# Design review: a minibinder against a Cohaesibacter CerR family protein

The starting design was a three-helix, 69-residue minibinder lying against a largely helical surface of its target, a CerR family C-terminal domain-containing protein from Cohaesibacter.

Target sequence: MAQSRADTTKENLIRAAFFLFAERGFEATSTREIAQRAKTNIASINYHFGGKAGLRLACAETIVARLDRLRGHPEAISLPPSLDAPQTRFEASMLRQAIIVLSIEEADTIMRFMIREAHAKGAVFEHIYAHFFNPTFLLFYQLFLEATGREDDDADREELKVAIFSLISILAYFRIGEPVILKHQNWPAYGPEQTGIILRVMQGNIRSIIDNYRRKT

Starting binder: GIIEKIKQATKDLENATDSDSRTIAMFTLLIVIAKYNLERTDDEWEKEFLQTEIKKLEKVLPVAIKKKA

A model of the two together, with the target as the first chain:
């Protein structure tokens, strides 16, 4: 089937490399394989990216930019002042991330790529951390403080951060662990019924954590 | 307008007295937030993703309503 005319050489190289890096890892993937899959000459990798390492970083930059767009615009979740509901803002933000994770076709591939980079602990991981992991955590942490009435200088700060990570970890596992969950539950897929169950349980967990950490008077 | 629907879904969520009603209100809110975001983007990849998100949620909501009944 013919490829879209709108695709560029750089976009084709990034797409091919992302797939191969996620599937086989950086070291096991050659620039020749990438060029072949992208249907371009091998010189284009050096010209556009300075080599395989530069292309690896470009993959990370592309994914981070896409995820940043999907993280949510604070104003889209902002409520009119007369209906200010900090708990609702936190719940909606967390559940929107859940539906994004469940809806992204390549979520498993994206997560595998990011996990490989985290374990490599190199410049690509540092980029993903600075531009995705850390900003995403800080957004949810700030919403959580507002929802619970807590301050960033709270004596329980470390525990509050771990509470957020517990929610984030569950979100990640529904895609990373999808085959395990489908097999255990005897589910054919994450269809509407299964997605509804997941989101209902997530909503309950989010509310329970808010209640557990709500500032006492 | 879409802002009014966001306000109504938020109010329904705040007033919900049971888990099923709360779930329905939250799914409604997620749908209207996604529609709000769809109106504000000019990025084709984001548009396609948001349309997929809305479609999936619009299939989930009727299941939640039937379960409440």

The binder's second helix set M26 and L30 against target L95, while D20 formed a salt bridge with target R200. Its third helix ran from W45, beside target R66 and L70, past target I99 to V60, on target P192 and T195. All structures and binding changes were computed by a predictive model rather than measured.

## 1. K7→M, L29→V, L30→W, F49→I

The predicted consequence of K7→M, L29→V, L30→W and F49→I was weakened binding. V29 replaced K7 against target L83, W30 reached target T88 and E91, and I49 lost target I104. The binder shifted, perhaps to accommodate the tryptophan, and its D20 salt bridge broke.

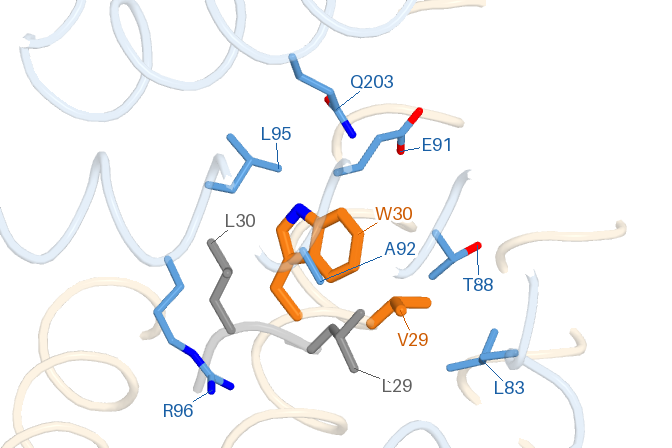
L30→W and L29→V near target L83, T88, E91, A92 and L95, with old side chains gray, new ones orange and target residues blue. The close-ups each come from a single predicted structure, whose polar contacts are dashed; a bond that most other predictions lack is treated as absent in the text.

## 2. E53→Y

Following E53→Y, the binder was predicted to bind about as strongly as before. Tyrosine gave up the salt bridge to target R96 but lay against R96, I99 and I100, suggesting that packing could compensate for the charge pair. The mutation was not kept.

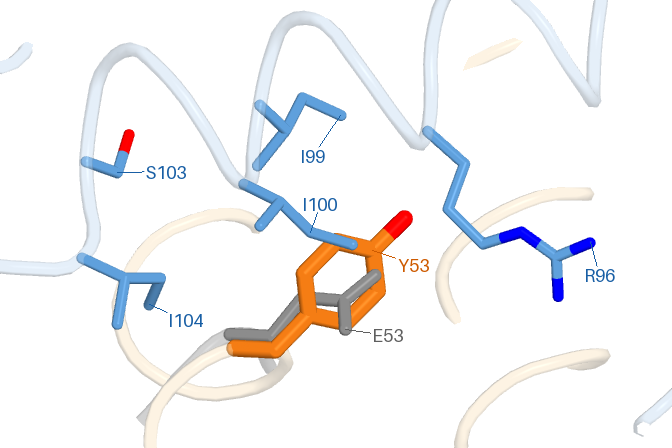
E53→Y beside target R96, I99 and I100.

## 3. T23→G, M26→F, W45→F

Introducing T23→G, M26→F and W45→F gave far looser predicted binding. T23 had hydrogen-bonded to target Q203, M26 had met target L95, and W45 had covered target R66 and L70. The variant could not be placed reliably, so its contacts offered no explanation.

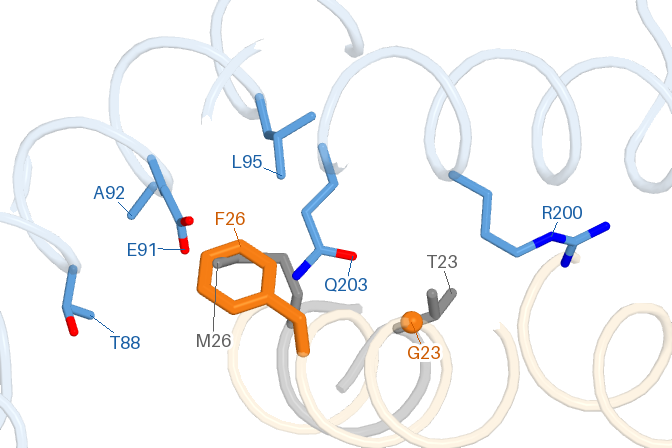
M26→F and T23→G with target E91, L95, R200 and Q203.

## 4. M26→G

For the M26→G variant, the modelled interface bound about the same, and the parent sequence stood. Glycine lost methionine's packing against target E91 and L95, while binder L13 settled against E91. The methionine therefore seemed dispensable here.

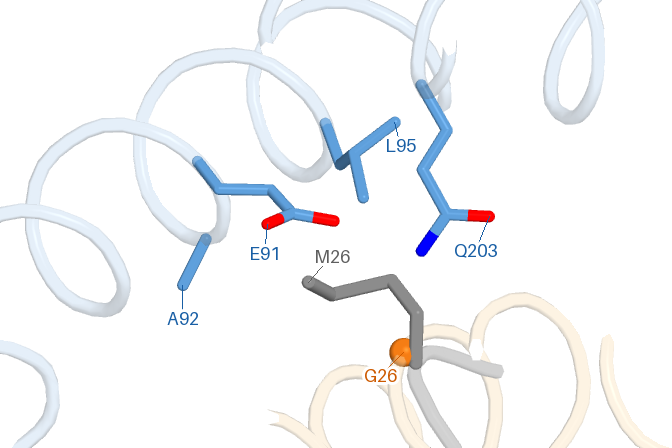
M26→G near target E91, L95 and Q203.

## 5. L13→H

L13→H greatly strengthened predicted binding and entered the parent sequence. Leucine had only grazed target T88, E91 and Q203, whereas histidine hydrogen-bonded to each. Its ring can both donate and accept hydrogen bonds, which probably suited this polar cluster better than a hydrocarbon did. Farther away, binder W45 gained a hydrogen bond to target E106.

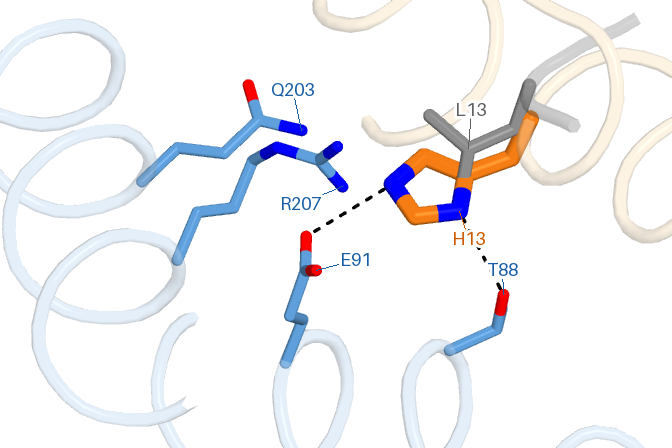
L13→H among target T88, E91, Q203 and R207.

## 6. R22→D, E53→D, K67→Y

After R22→D, E53→D and K67→Y, the binder was expected to bind far more weakly. D22 turned a like-charge contact with target R207 into a salt bridge, and Y67 removed the like-charge contact with target R200. However, the shorter D53 left target R96 for S103, and W45 lost target E106. These losses may have outweighed the improved charge matching.

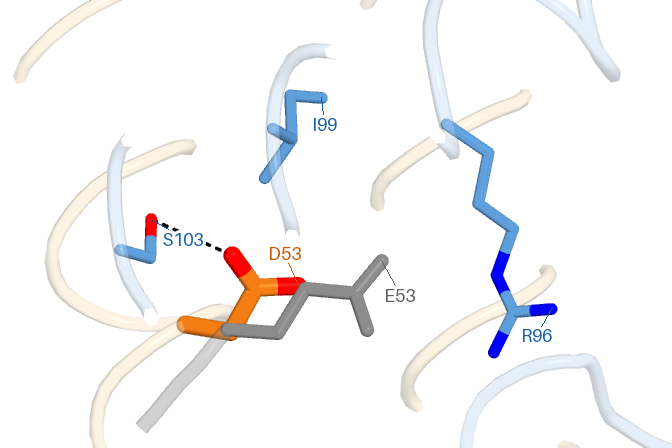
E53→D near target R96, I99 and S103.

## 7. L57→Q

With L57→Q introduced, computed binding held steady. Glutamine rested on target I99 as leucine had, so this contact apparently tolerated a polar side chain of similar size. The parent sequence kept leucine.

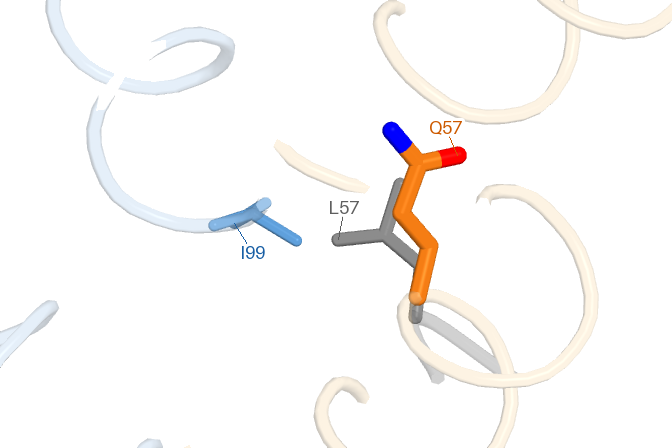
L57→Q beside target I99.

## 8. T23→A, F27→L, I33→Q

For the T23→A, F27→L and I33→Q variant, the predicted interface bound better, and all three mutations were carried forward. A23 gave up hydrogen bonds to target R200 and Q203, and L27 eased away from target L199. Q33 brushed target I77, L79 and A92, where isoleucine had made no consistent contact. These slight contacts did not explain the gain.

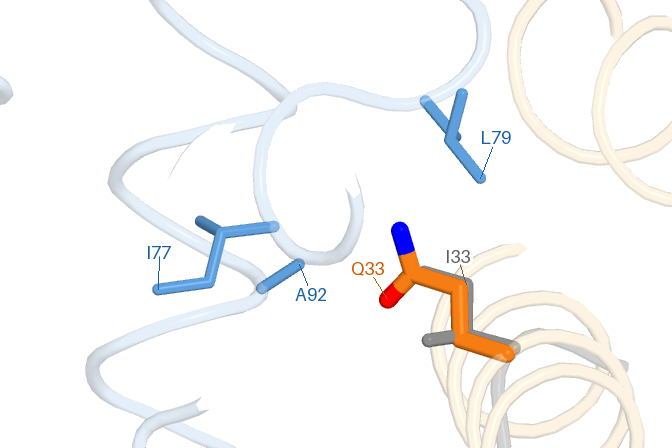
I33→Q near target I77, L79 and A92.

## 9. S19→D, Y36→M, V60→S

The computed result of S19→D, Y36→M and V60→S was greatly weakened binding. D19 gained a salt bridge to target R207, and position 36 still had no stable partner. S60 traded valine's packing on target P192 and T195 for a hydrogen bond to the P192 backbone. The binder moved and H13 lost target T88, plausibly adding to the cost.

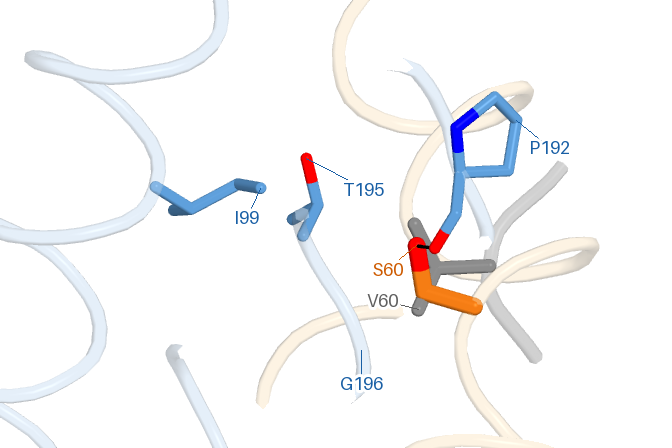
V60→S near target P192, T195 and G196.

## 10. M26→I, L29→K, E46→M, E53→R

Following M26→I, L29→K, E46→M and E53→R, the modelled binder bound far more weakly. I26 lost target A92, and K29 remained marginal. The salt bridges from E46 to target R69 and from E53 to target R96 disappeared, and H13 lost hydrogen bonds as the binder shifted. Added positive charge probably suited this arginine-rich surface poorly.

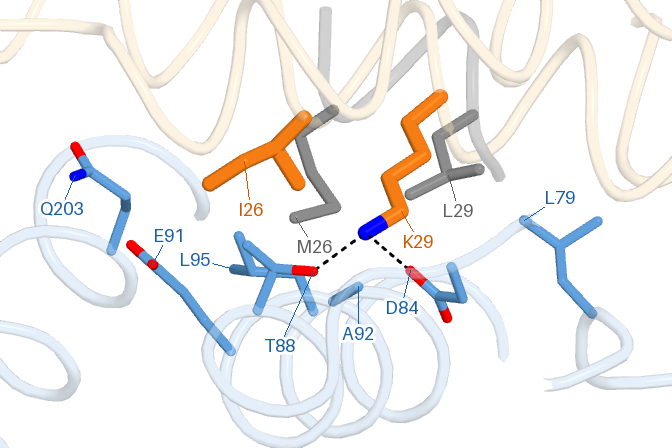
M26→I and L29→K near target D84, T88, E91, A92 and L95.

## 11. F49→S

Introducing F49→S left predicted binding steady, and the mutation was not adopted. Serine surrendered most of the ring's contact with target L70, I100 and I104. Binder T52 gained packing on target S103, as did E53 and K56 on target I99, which may have compensated.

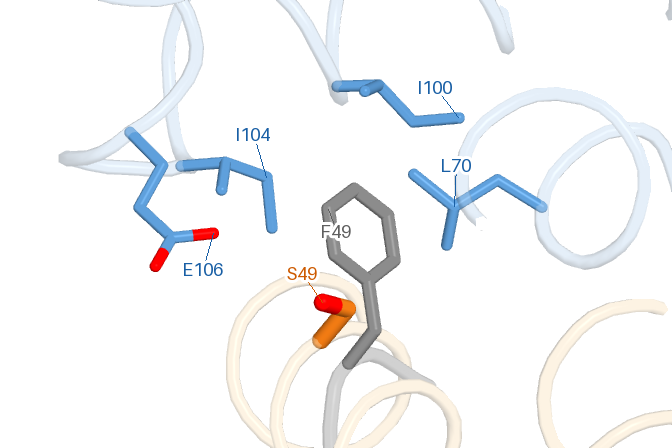
F49→S beside target L70, I100 and I104.

## 12. E14→Y, R22→D, L57→M, V60→W

For the E14→Y, R22→D, L57→M and V60→W variant, predicted binding was far worse, and no dependable arrangement emerged. E14 had hydrogen-bonded to target T88, and V60 had fitted against target P192 and T195. Tryptophan may have been too bulky there, but its effect was not isolated.

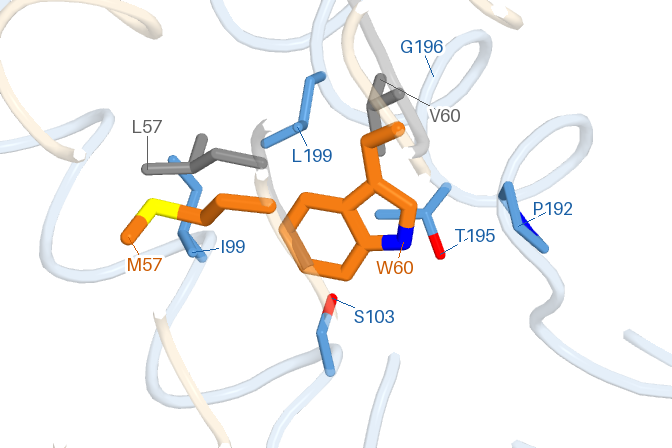
V60→W and L57→M with target I99, P192 and T195.

## 13. K7→T, L50→E, L57→R, V63→L

Together, K7→T, L50→E, L57→R and V63→L weakened predicted binding. E50 formed a salt bridge with target R96, and R57 left target I99 to hydrogen-bond with target T195. Meanwhile, T7 loosened from target P80, L63 lost target P192, and L30 lost target A92 and R96. The new polar contacts apparently did not repay the lost packing.

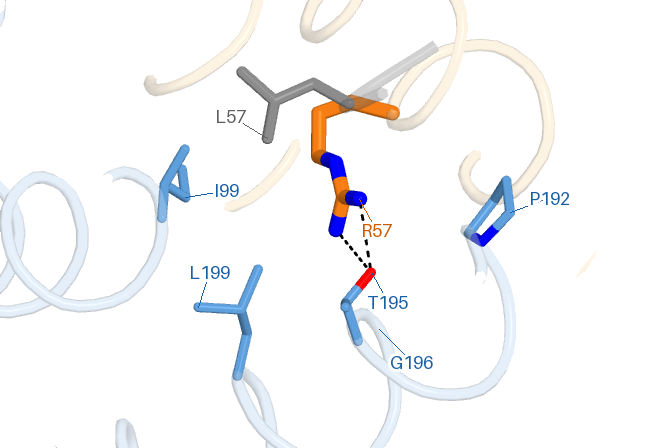
L57→R near target I99, T195 and L199.

## 14. T10→Y, R22→D, W45→A, L50→F

After T10→Y, R22→D, W45→A and L50→F, the binder was predicted to bind far more weakly, and its placement was uncertain. T10 had sat against target L83 and T88, and W45 against target R66, L70 and E106. Crowding the first site or emptying the second could have contributed.

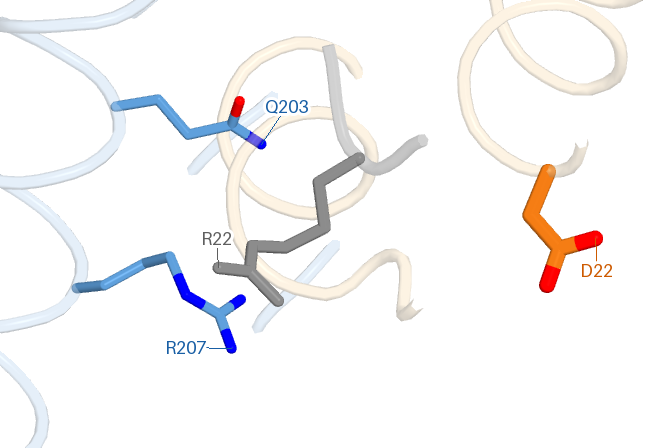
R22→D near target Q203 and R207, with the variant overlaid on the parent's pose.

## 15. E14→H, W45→E, V63→R

Introducing E14→H, W45→E and V63→R produced much looser modelled binding. H14 lost the hydrogen bond to target T88, and R63 lost target P192. E45 formed salt bridges with target R66 and R69 but abandoned L70 and E106, while binder D43 and E46 stopped packing against R69. Charge pairing seemed a poor substitute for the broad indole ring, although the other mutations may have shared the blame.

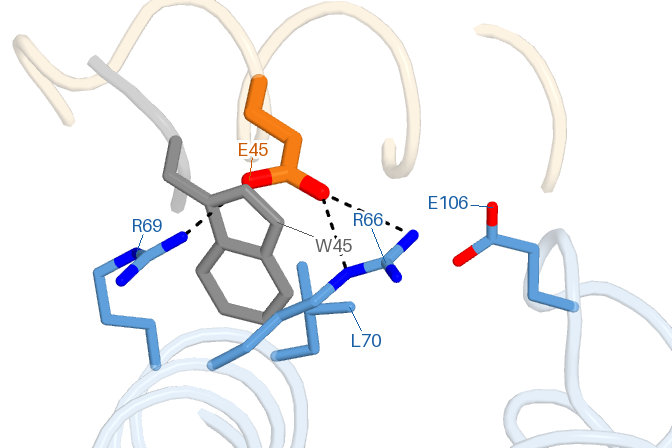
W45→E among target R66, R69, L70 and E106.

## 16. D42→R

For the D42→R variant, the computed interface bound about as before. Neither side chain at this binder loop position engaged the target consistently, which probably explained why reversing the charge mattered little. Aspartate was retained.

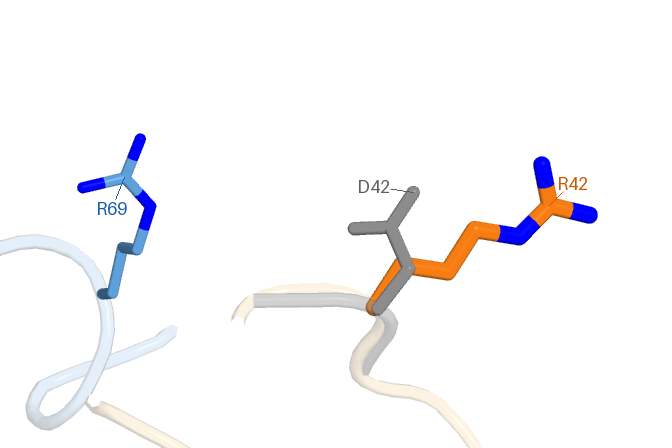
D42→R with target R69.

## 17. N37→D, F49→S, E53→I, V63→I

The predicted consequence of N37→D, F49→S, E53→I and V63→I was strengthened binding, and all four were kept. N37 had only skimmed target A76, but D37 took over the salt bridge to target R96. I53 covered target I99, I100 and I104, partly replacing F49, while S49 still met target L70 and I63 preserved valine's contacts. This division of charge pairing and packing plausibly helped, though no single mutation could be credited.

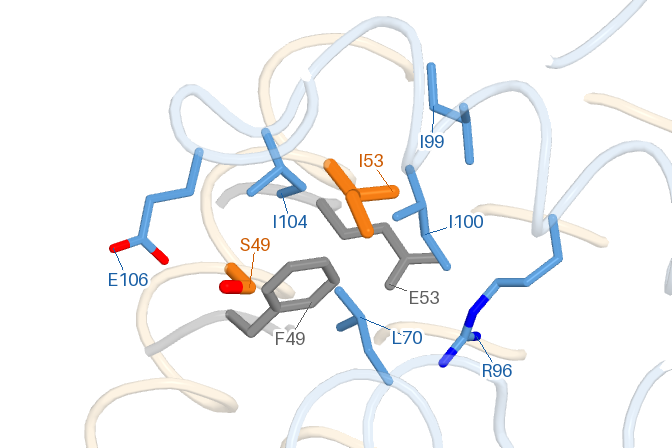
E53→I and F49→S near target L70, R96, I99, I100 and I104.

## What this target wants from a binder

Variant 17 was the best overall, with far better predicted binding than the start. It carried L13→H, T23→A, F27→L, I33→Q, N37→D, F49→S, E53→I and V63→I.

Final binder: GIIEKIKQATKDHENATDSDSRAIAMLTLLIVQAKYDLERTDDEWEKESLQTIIKKLEKVLPIAIKKKA

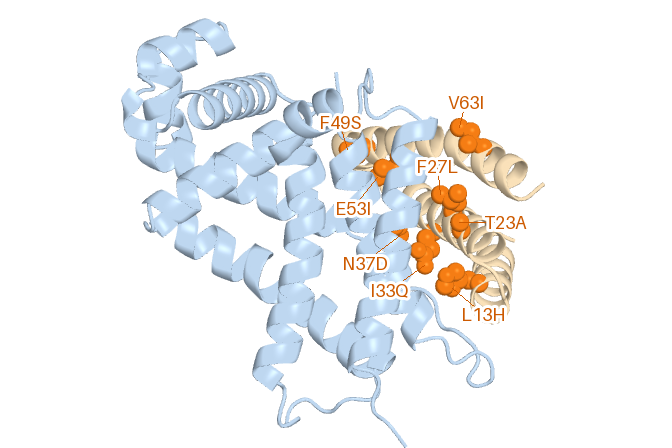
The final complex, with the target pale blue, the binder pale orange and side chains differing from the start shown as orange spheres.

The predictions most clearly favored histidine at binder position 13, hydrogen-bonding to target T88, E91 and Q203. On combined mutations alone, they also favored an acidic partner for target R96, supplied by D37, alongside a hydrophobic residue at 53 against target I99, I100 and I104. Similarly indirect evidence supported keeping leucine at 30 against target A92 and L95, tryptophan at 45 against target R66 and L70, and compact valine at 60 against target P192 and T195.

Binder positions 26, 42, 49 and 57 each tolerated the single mutation tried. The predictions disfavored combinations that replaced W45 or V60, stripped hydrogen bonds from H13, or included R22→D, despite its attractive charge match with target R207. New salt bridges were generally not enough when established packing was lost and left unreplaced.